Design review: a minibinder against a phage tail protein

The target is a phage tail protein, or possibly one domain of it.

Target sequence: MTMDILKGLLLINGVDVFVDYGAFLAEEKAGDTKNYSALLKPPSAKPHTAVSFREKDGEKLPDALLPAWEARDVTLQFAIIAADRAQFLSRYSSFLKFLKAGNKGWLTINPPELGRSYRMYYKDCTDYTQLTDFGGEVIAKFSVKFREPVPSL

The starting design is a helical minibinder of 94 residues: QKKEFKDLKKSLRKVFKELIKFLNKDFAKELEEVMELIDKDLAGFIEAFDKFLEKIAKNEKEKKALARFQSHIQQAIIYARALEALLKKEKKKQ

The site includes the target's N-terminal stretch (M1 to L9), a strand and loop from F24 to T33, E113, and the region from L131 to K141. The binder meets it mainly with helix 4, supported by helices 1 and 3. All structures and effects here come from computational prediction, and none has been confirmed by experiment. Each mutant is made from, and compared with, the best design so far, called the incumbent. Numbered positions always belong to the binder.

1. Swapping I to M at position 77 and K to I at position 92, both in helix 4, gives a mutant predicted to bind more weakly, with no reliable bound structure. The isoleucine lay against target M3 and L6, and the lysine hydrogen-bonded to the backbone of target G135. A more flexible hydrophobic side chain or the loss of that donor could be responsible.

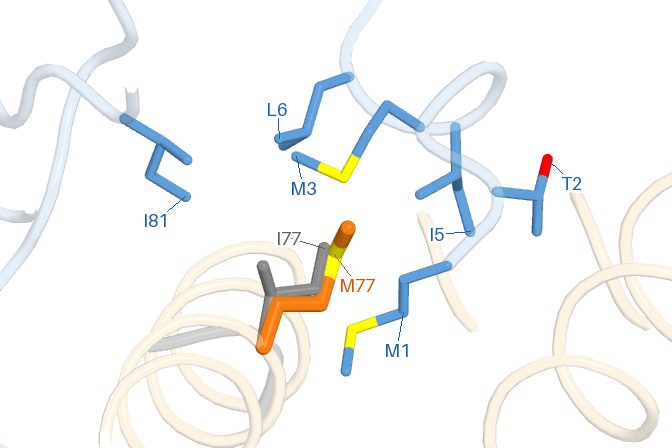
I to M at position 77 near target M3, I5 and L6, with the old side chain gray, the new one orange and target residues blue. In every panel, a dashed line is a polar contact in that particular model; the text goes by what most predictions agree on, which may be fewer bonds.

2. With A to K at position 57 (helix 3) and I to F at position 78 (helix 4), predicted binding is about unchanged. The lysine forms a salt bridge with target D4, and the phenylalanine reaches beyond target F24 to A79, L131, I139 and K141. Positions 71 and 72 lose contacts with the target's E27 to G31 loop, possibly offsetting these gains. Neither swap is kept.

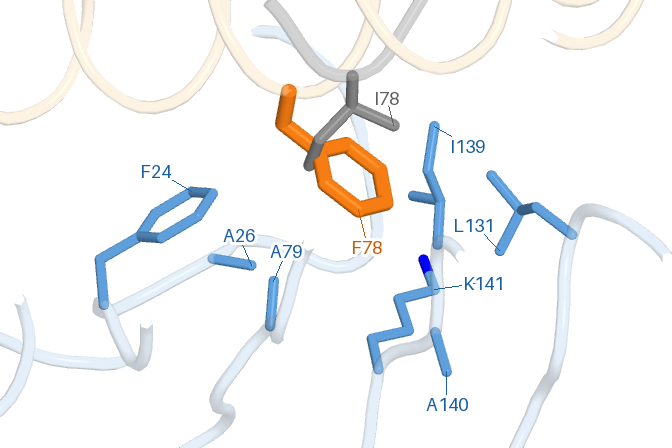
I to F at position 78, with target F24, A79, L131, I139 and K141.

3. The helix 4 pair of K to R at position 63 and S to P at position 71 is predicted to bind more tightly and becomes the incumbent. Serine hydrogen-bonded to the backbone of target G31 and D32; proline instead rests against target T33 and Y36 while keeping E27. Binder K14 also gains a backbone bond to target A30. The arginine has no lasting contact, so proline's compact ring is the likelier cause, though it is not tested alone.

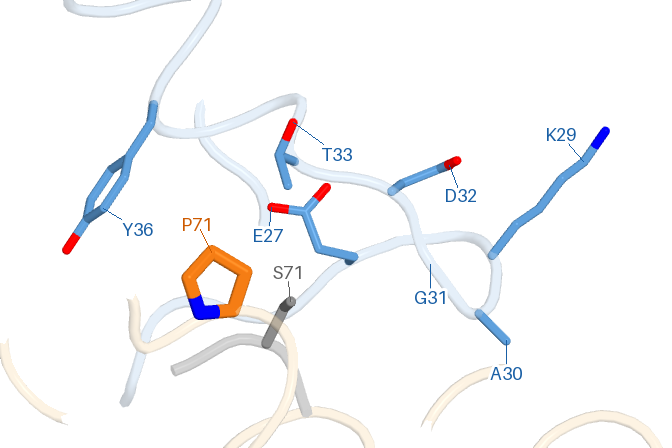
S to P at position 71, with target E27, G31, D32, T33 and Y36.

4. Combining D to Y at position 50 (helix 3) with Q to M at position 75 and R to H at position 81 (helix 4) makes predicted binding far weaker, and the complex cannot be modelled reliably. The aspartate only grazed target M1 and T2, and the glutamine touched target E27. The arginine formed a salt bridge with target E137, which a shorter, mostly neutral histidine is unlikely to preserve. That is a plausible cause, but the swaps are confounded.

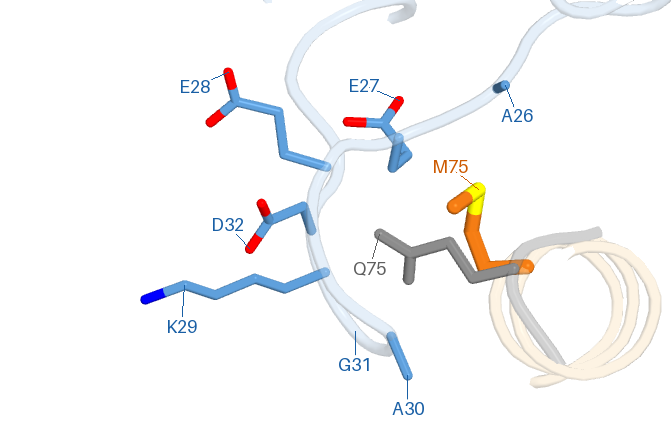
Q to M at position 75, beside the target segment from A26 to D32.

5. A mutant with V to N at position 15 (helix 1), L to V at position 66 and Q to M at position 75 (helix 4) is predicted to bind more tightly, and all three swaps carry forward. Asparagine keeps the contact with target A30. Valine sits against target I5, which leucine only brushed, and methionine adds target A26 to E27. Binder R63 now touches target I5 and bonds to the D4 backbone. Methionine is evidently acceptable here, which points to the other swaps in mutant 4.

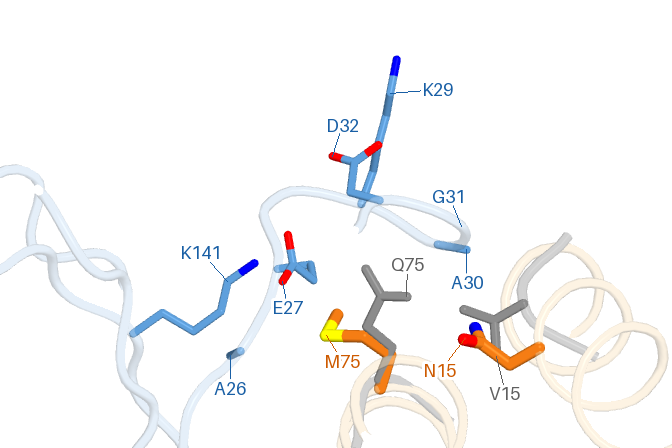
Q to M at position 75 and V to N at position 15, with target A26, E27 and A30.

6. Far weaker binding is predicted for A to T at position 57 (helix 3) together with R to Q at position 68 and Q to L at position 70 (helix 4). The first two swaps loosen contacts with target D4 and E113, respectively. Leucine still touches target L9 but cannot make glutamine's hydrogen bond to target Y36. Backbone bonds from binder K14 and R63 also disappear, suggesting a broad loss of polar anchoring.

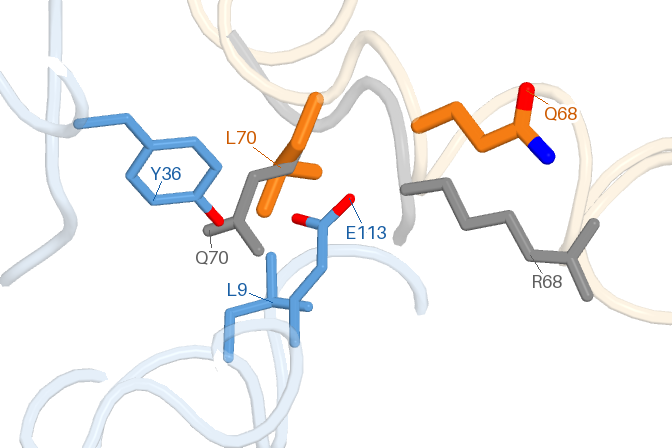
Q to L at position 70 and R to Q at position 68, with target L9, Y36 and E113.

7. Three helix 4 swaps, A to K at position 67, I to A at position 77 and A to E at position 82, are predicted to weaken binding greatly, leaving no trustworthy placement. The original alanines lay at the fringe, near target L9 and E113 and near target T132 and I139, where long charged replacements may not fit. Shortening the isoleucine probably also uncovers hydrophobic target M3 and L6.

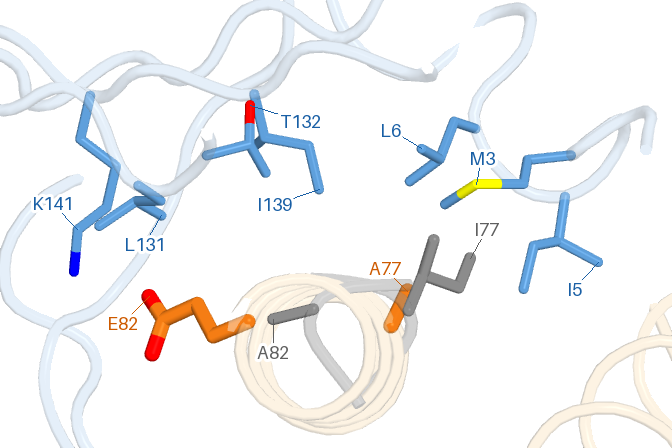
I to A at position 77 and A to E at position 82, with target M3, L6, T132 and I139.

8. After D to L at position 50 (helix 3) and R to K at position 68 (helix 4), the binder is predicted to bind far more weakly, and its placement is uncertain. The aspartate lay against target M1 and T2, the arginine against target E113. Lysine retains the charge, so either arginine's shape matters or leucine suits the target's N-terminus poorly.

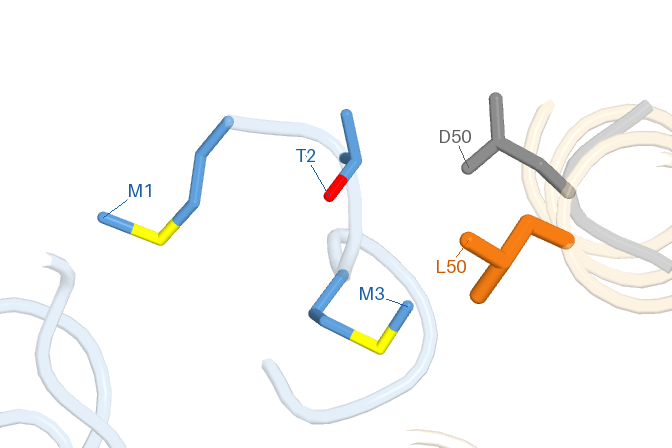
D to L at position 50, with target M1, T2 and M3.

9. On its own, V to L at position 66 (helix 4) is predicted to bind more weakly. Both side chains touch target I5, but with leucine, binder R63 loses its contact with I5. This reversal isolates one swap from mutant 5 and supports valine, perhaps because its smaller size lets the neighboring arginine approach.

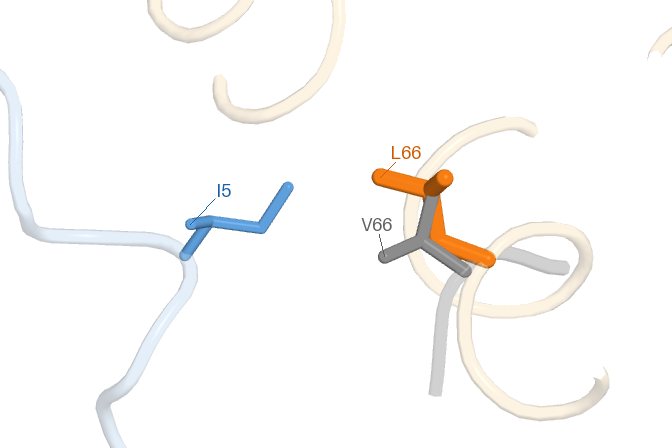
V to L at position 66, beside target I5.

10. Predicted binding falls sharply with A to Y at position 82 and A to N at position 85, both in helix 4. Tyrosine reaches target L131, and asparagine keeps alanine's contact with target T132. Farther away, binder V66 loses target I5. The contacts do not clearly explain so large a drop, though the added bulk may displace the helix.

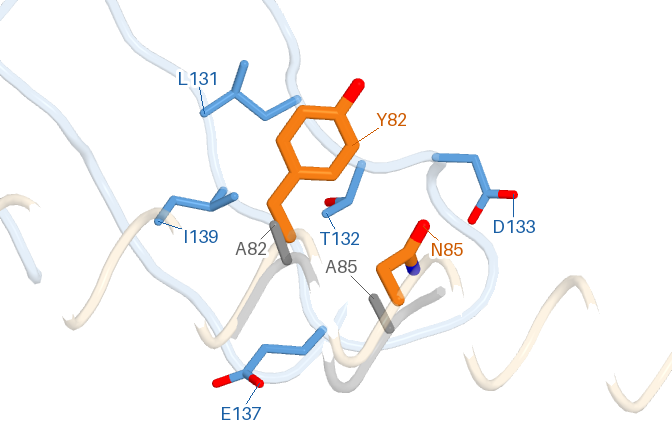
A to N at position 85 and A to Y at position 82, with target L131, T132 and I139.

11. The single swap I to L at position 73 (helix 4) is predicted to bind far more weakly. Leucine still touches target I5, but binder R63 and V66 both lose that residue, and R63 loses its bond to the target D4 backbone. Since the side chains are isomers, branching seems to matter to how the helix settles around I5.

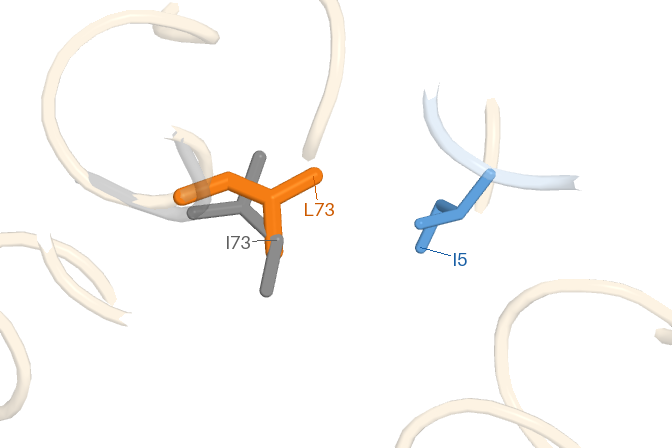
I to L at position 73, beside target I5.

12. With K to N at position 14 (helix 1) and E to R at position 54 (helix 3), the mutant is predicted to bind more weakly. Lysine lay against target A30 and bonded to its backbone, whereas the shorter asparagine hardly reaches it. The arginine gains contact with target T2, and binder E18 with target A30 and G31. These gains apparently fail to offset the losses, which include binder R63's hold on target D4 and I5.

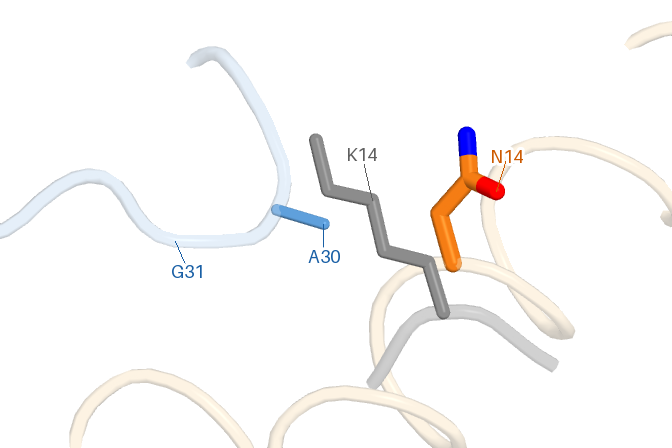
K to N at position 14, with target A30 and G31.

13. Shortening Q to N at position 74 (helix 4) gives a mutant predicted to bind more tightly, which takes over as incumbent. Asparagine keeps the contact with target F24 and makes a hydrogen bond to the target L25 backbone that the previous incumbent lacked. Binder Q70 switches its bond from target Y36 to the I5 backbone. The shorter amide seems better spaced for the strand, even though positions 63 and 66 each lose a contact.

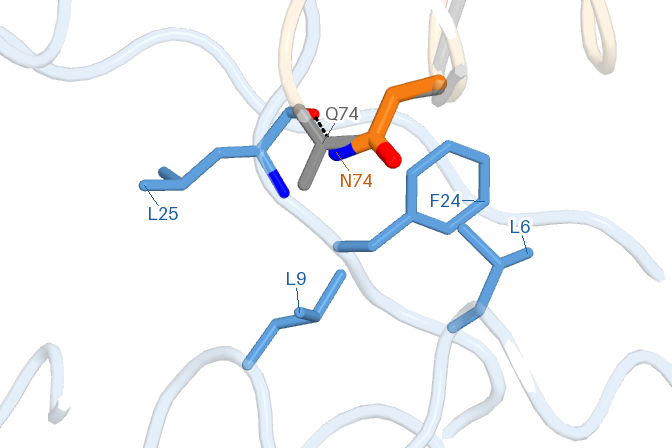
Q to N at position 74, with target L6, L9, F24 and L25.

14. For K to R at position 88 (helix 4), predicted binding stays about level, and the incumbent stands. Neither side chain consistently reaches the target, and the charge is conserved. A new contact between binder R81 and target I139 brings no evident benefit.

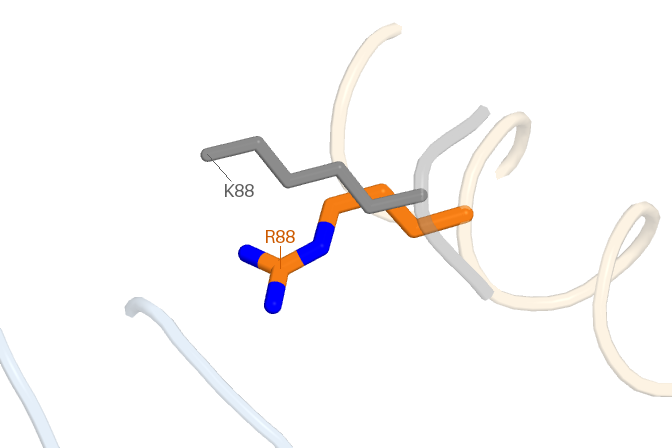
K to R at position 88, with no target residue close enough to draw.

15. Changing K to R at position 14 (helix 1) makes little difference to predicted binding and is not kept. Arginine stays against target A30 but lacks lysine's hydrogen bond to its backbone, suggesting that this bond is dispensable.

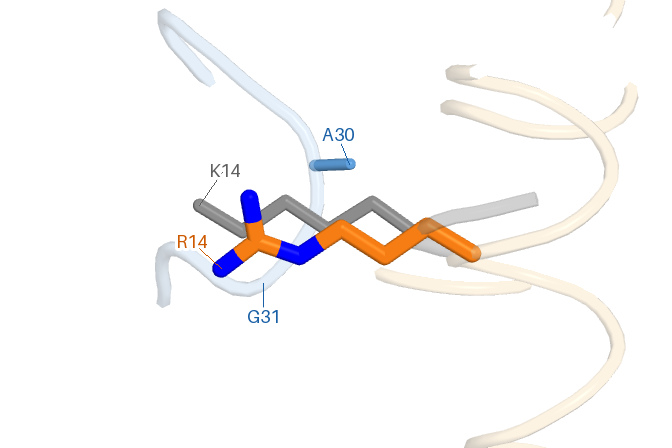
K to R at position 14, with target A30 and G31.

16. Together, K to I at position 14 (helix 1), L to V at position 53 (helix 3) and K to R at position 64 (helix 4) are predicted to tighten binding, and all are kept. Isoleucine offers target A30 a nonpolar contact without the hydrogen bond, and binder Y79 now bonds to that backbone. Valine meets target I5, which leucine only skimmed, while binder I56 loses it. Position 64 has no lasting contact either way. Binder E84 also no longer sits close to the like-charged target E137. No single swap can be credited.

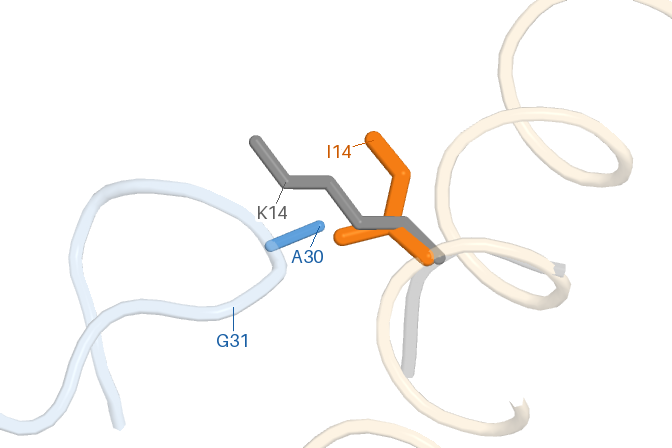
K to I at position 14, with target A30 and G31.

Mutant 16 is the best design overall. It combines the swaps of mutants 3, 5, 13 and 16, has a confidently modelled interface, and is predicted to bind far more tightly than the start.

Final sequence: QKKEFKDLKKSLRINFKELIKFLNKDFAKELEEVMELIDKDLAGFIEAFDKFVEKIAKNEKERRAVARFQPHINMAIIYARALEALLKKEKKKQ

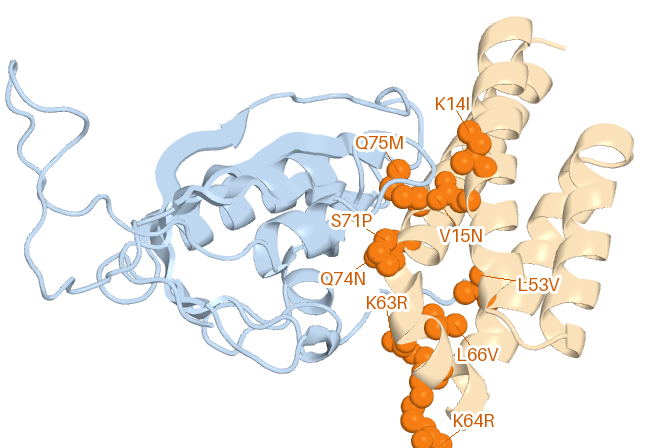
The final complex, with the target pale blue, the binder pale orange and side chains that differ from the start as orange spheres.

The predictions favor a binder whose helix 4 fits closely against the target's hydrophobic N-terminal stretch and the F24 strand. Single swaps give the firmest guidance: valine at position 66 and isoleucine at position 73, both preferred to leucine near target I5, and a short amide at position 74 for the target L25 backbone.

The rest of the modelled interface suggests keeping isoleucine at position 77 for target M3 and L6, a hydrophobic residue at 78 for target F24, and valine at 53 for target I5. Along the target's A26 to T33 segment, the favored set is proline at 71, methionine at 75, tyrosine at 79 and a side chain at 14 that reaches A30. Polar anchoring comes from binder R63 and Q70 to the target I5 backbone and from the binder R68 backbone to target E113. Salt bridges join binder R81 and K89 to target E137 and D133.

The predictions disfavor large hydrophobic residues at position 50, added bulk at 82 and 85, and replacement of binder R68, Q70, I77 or R81, although each of these was tested only alongside other swaps.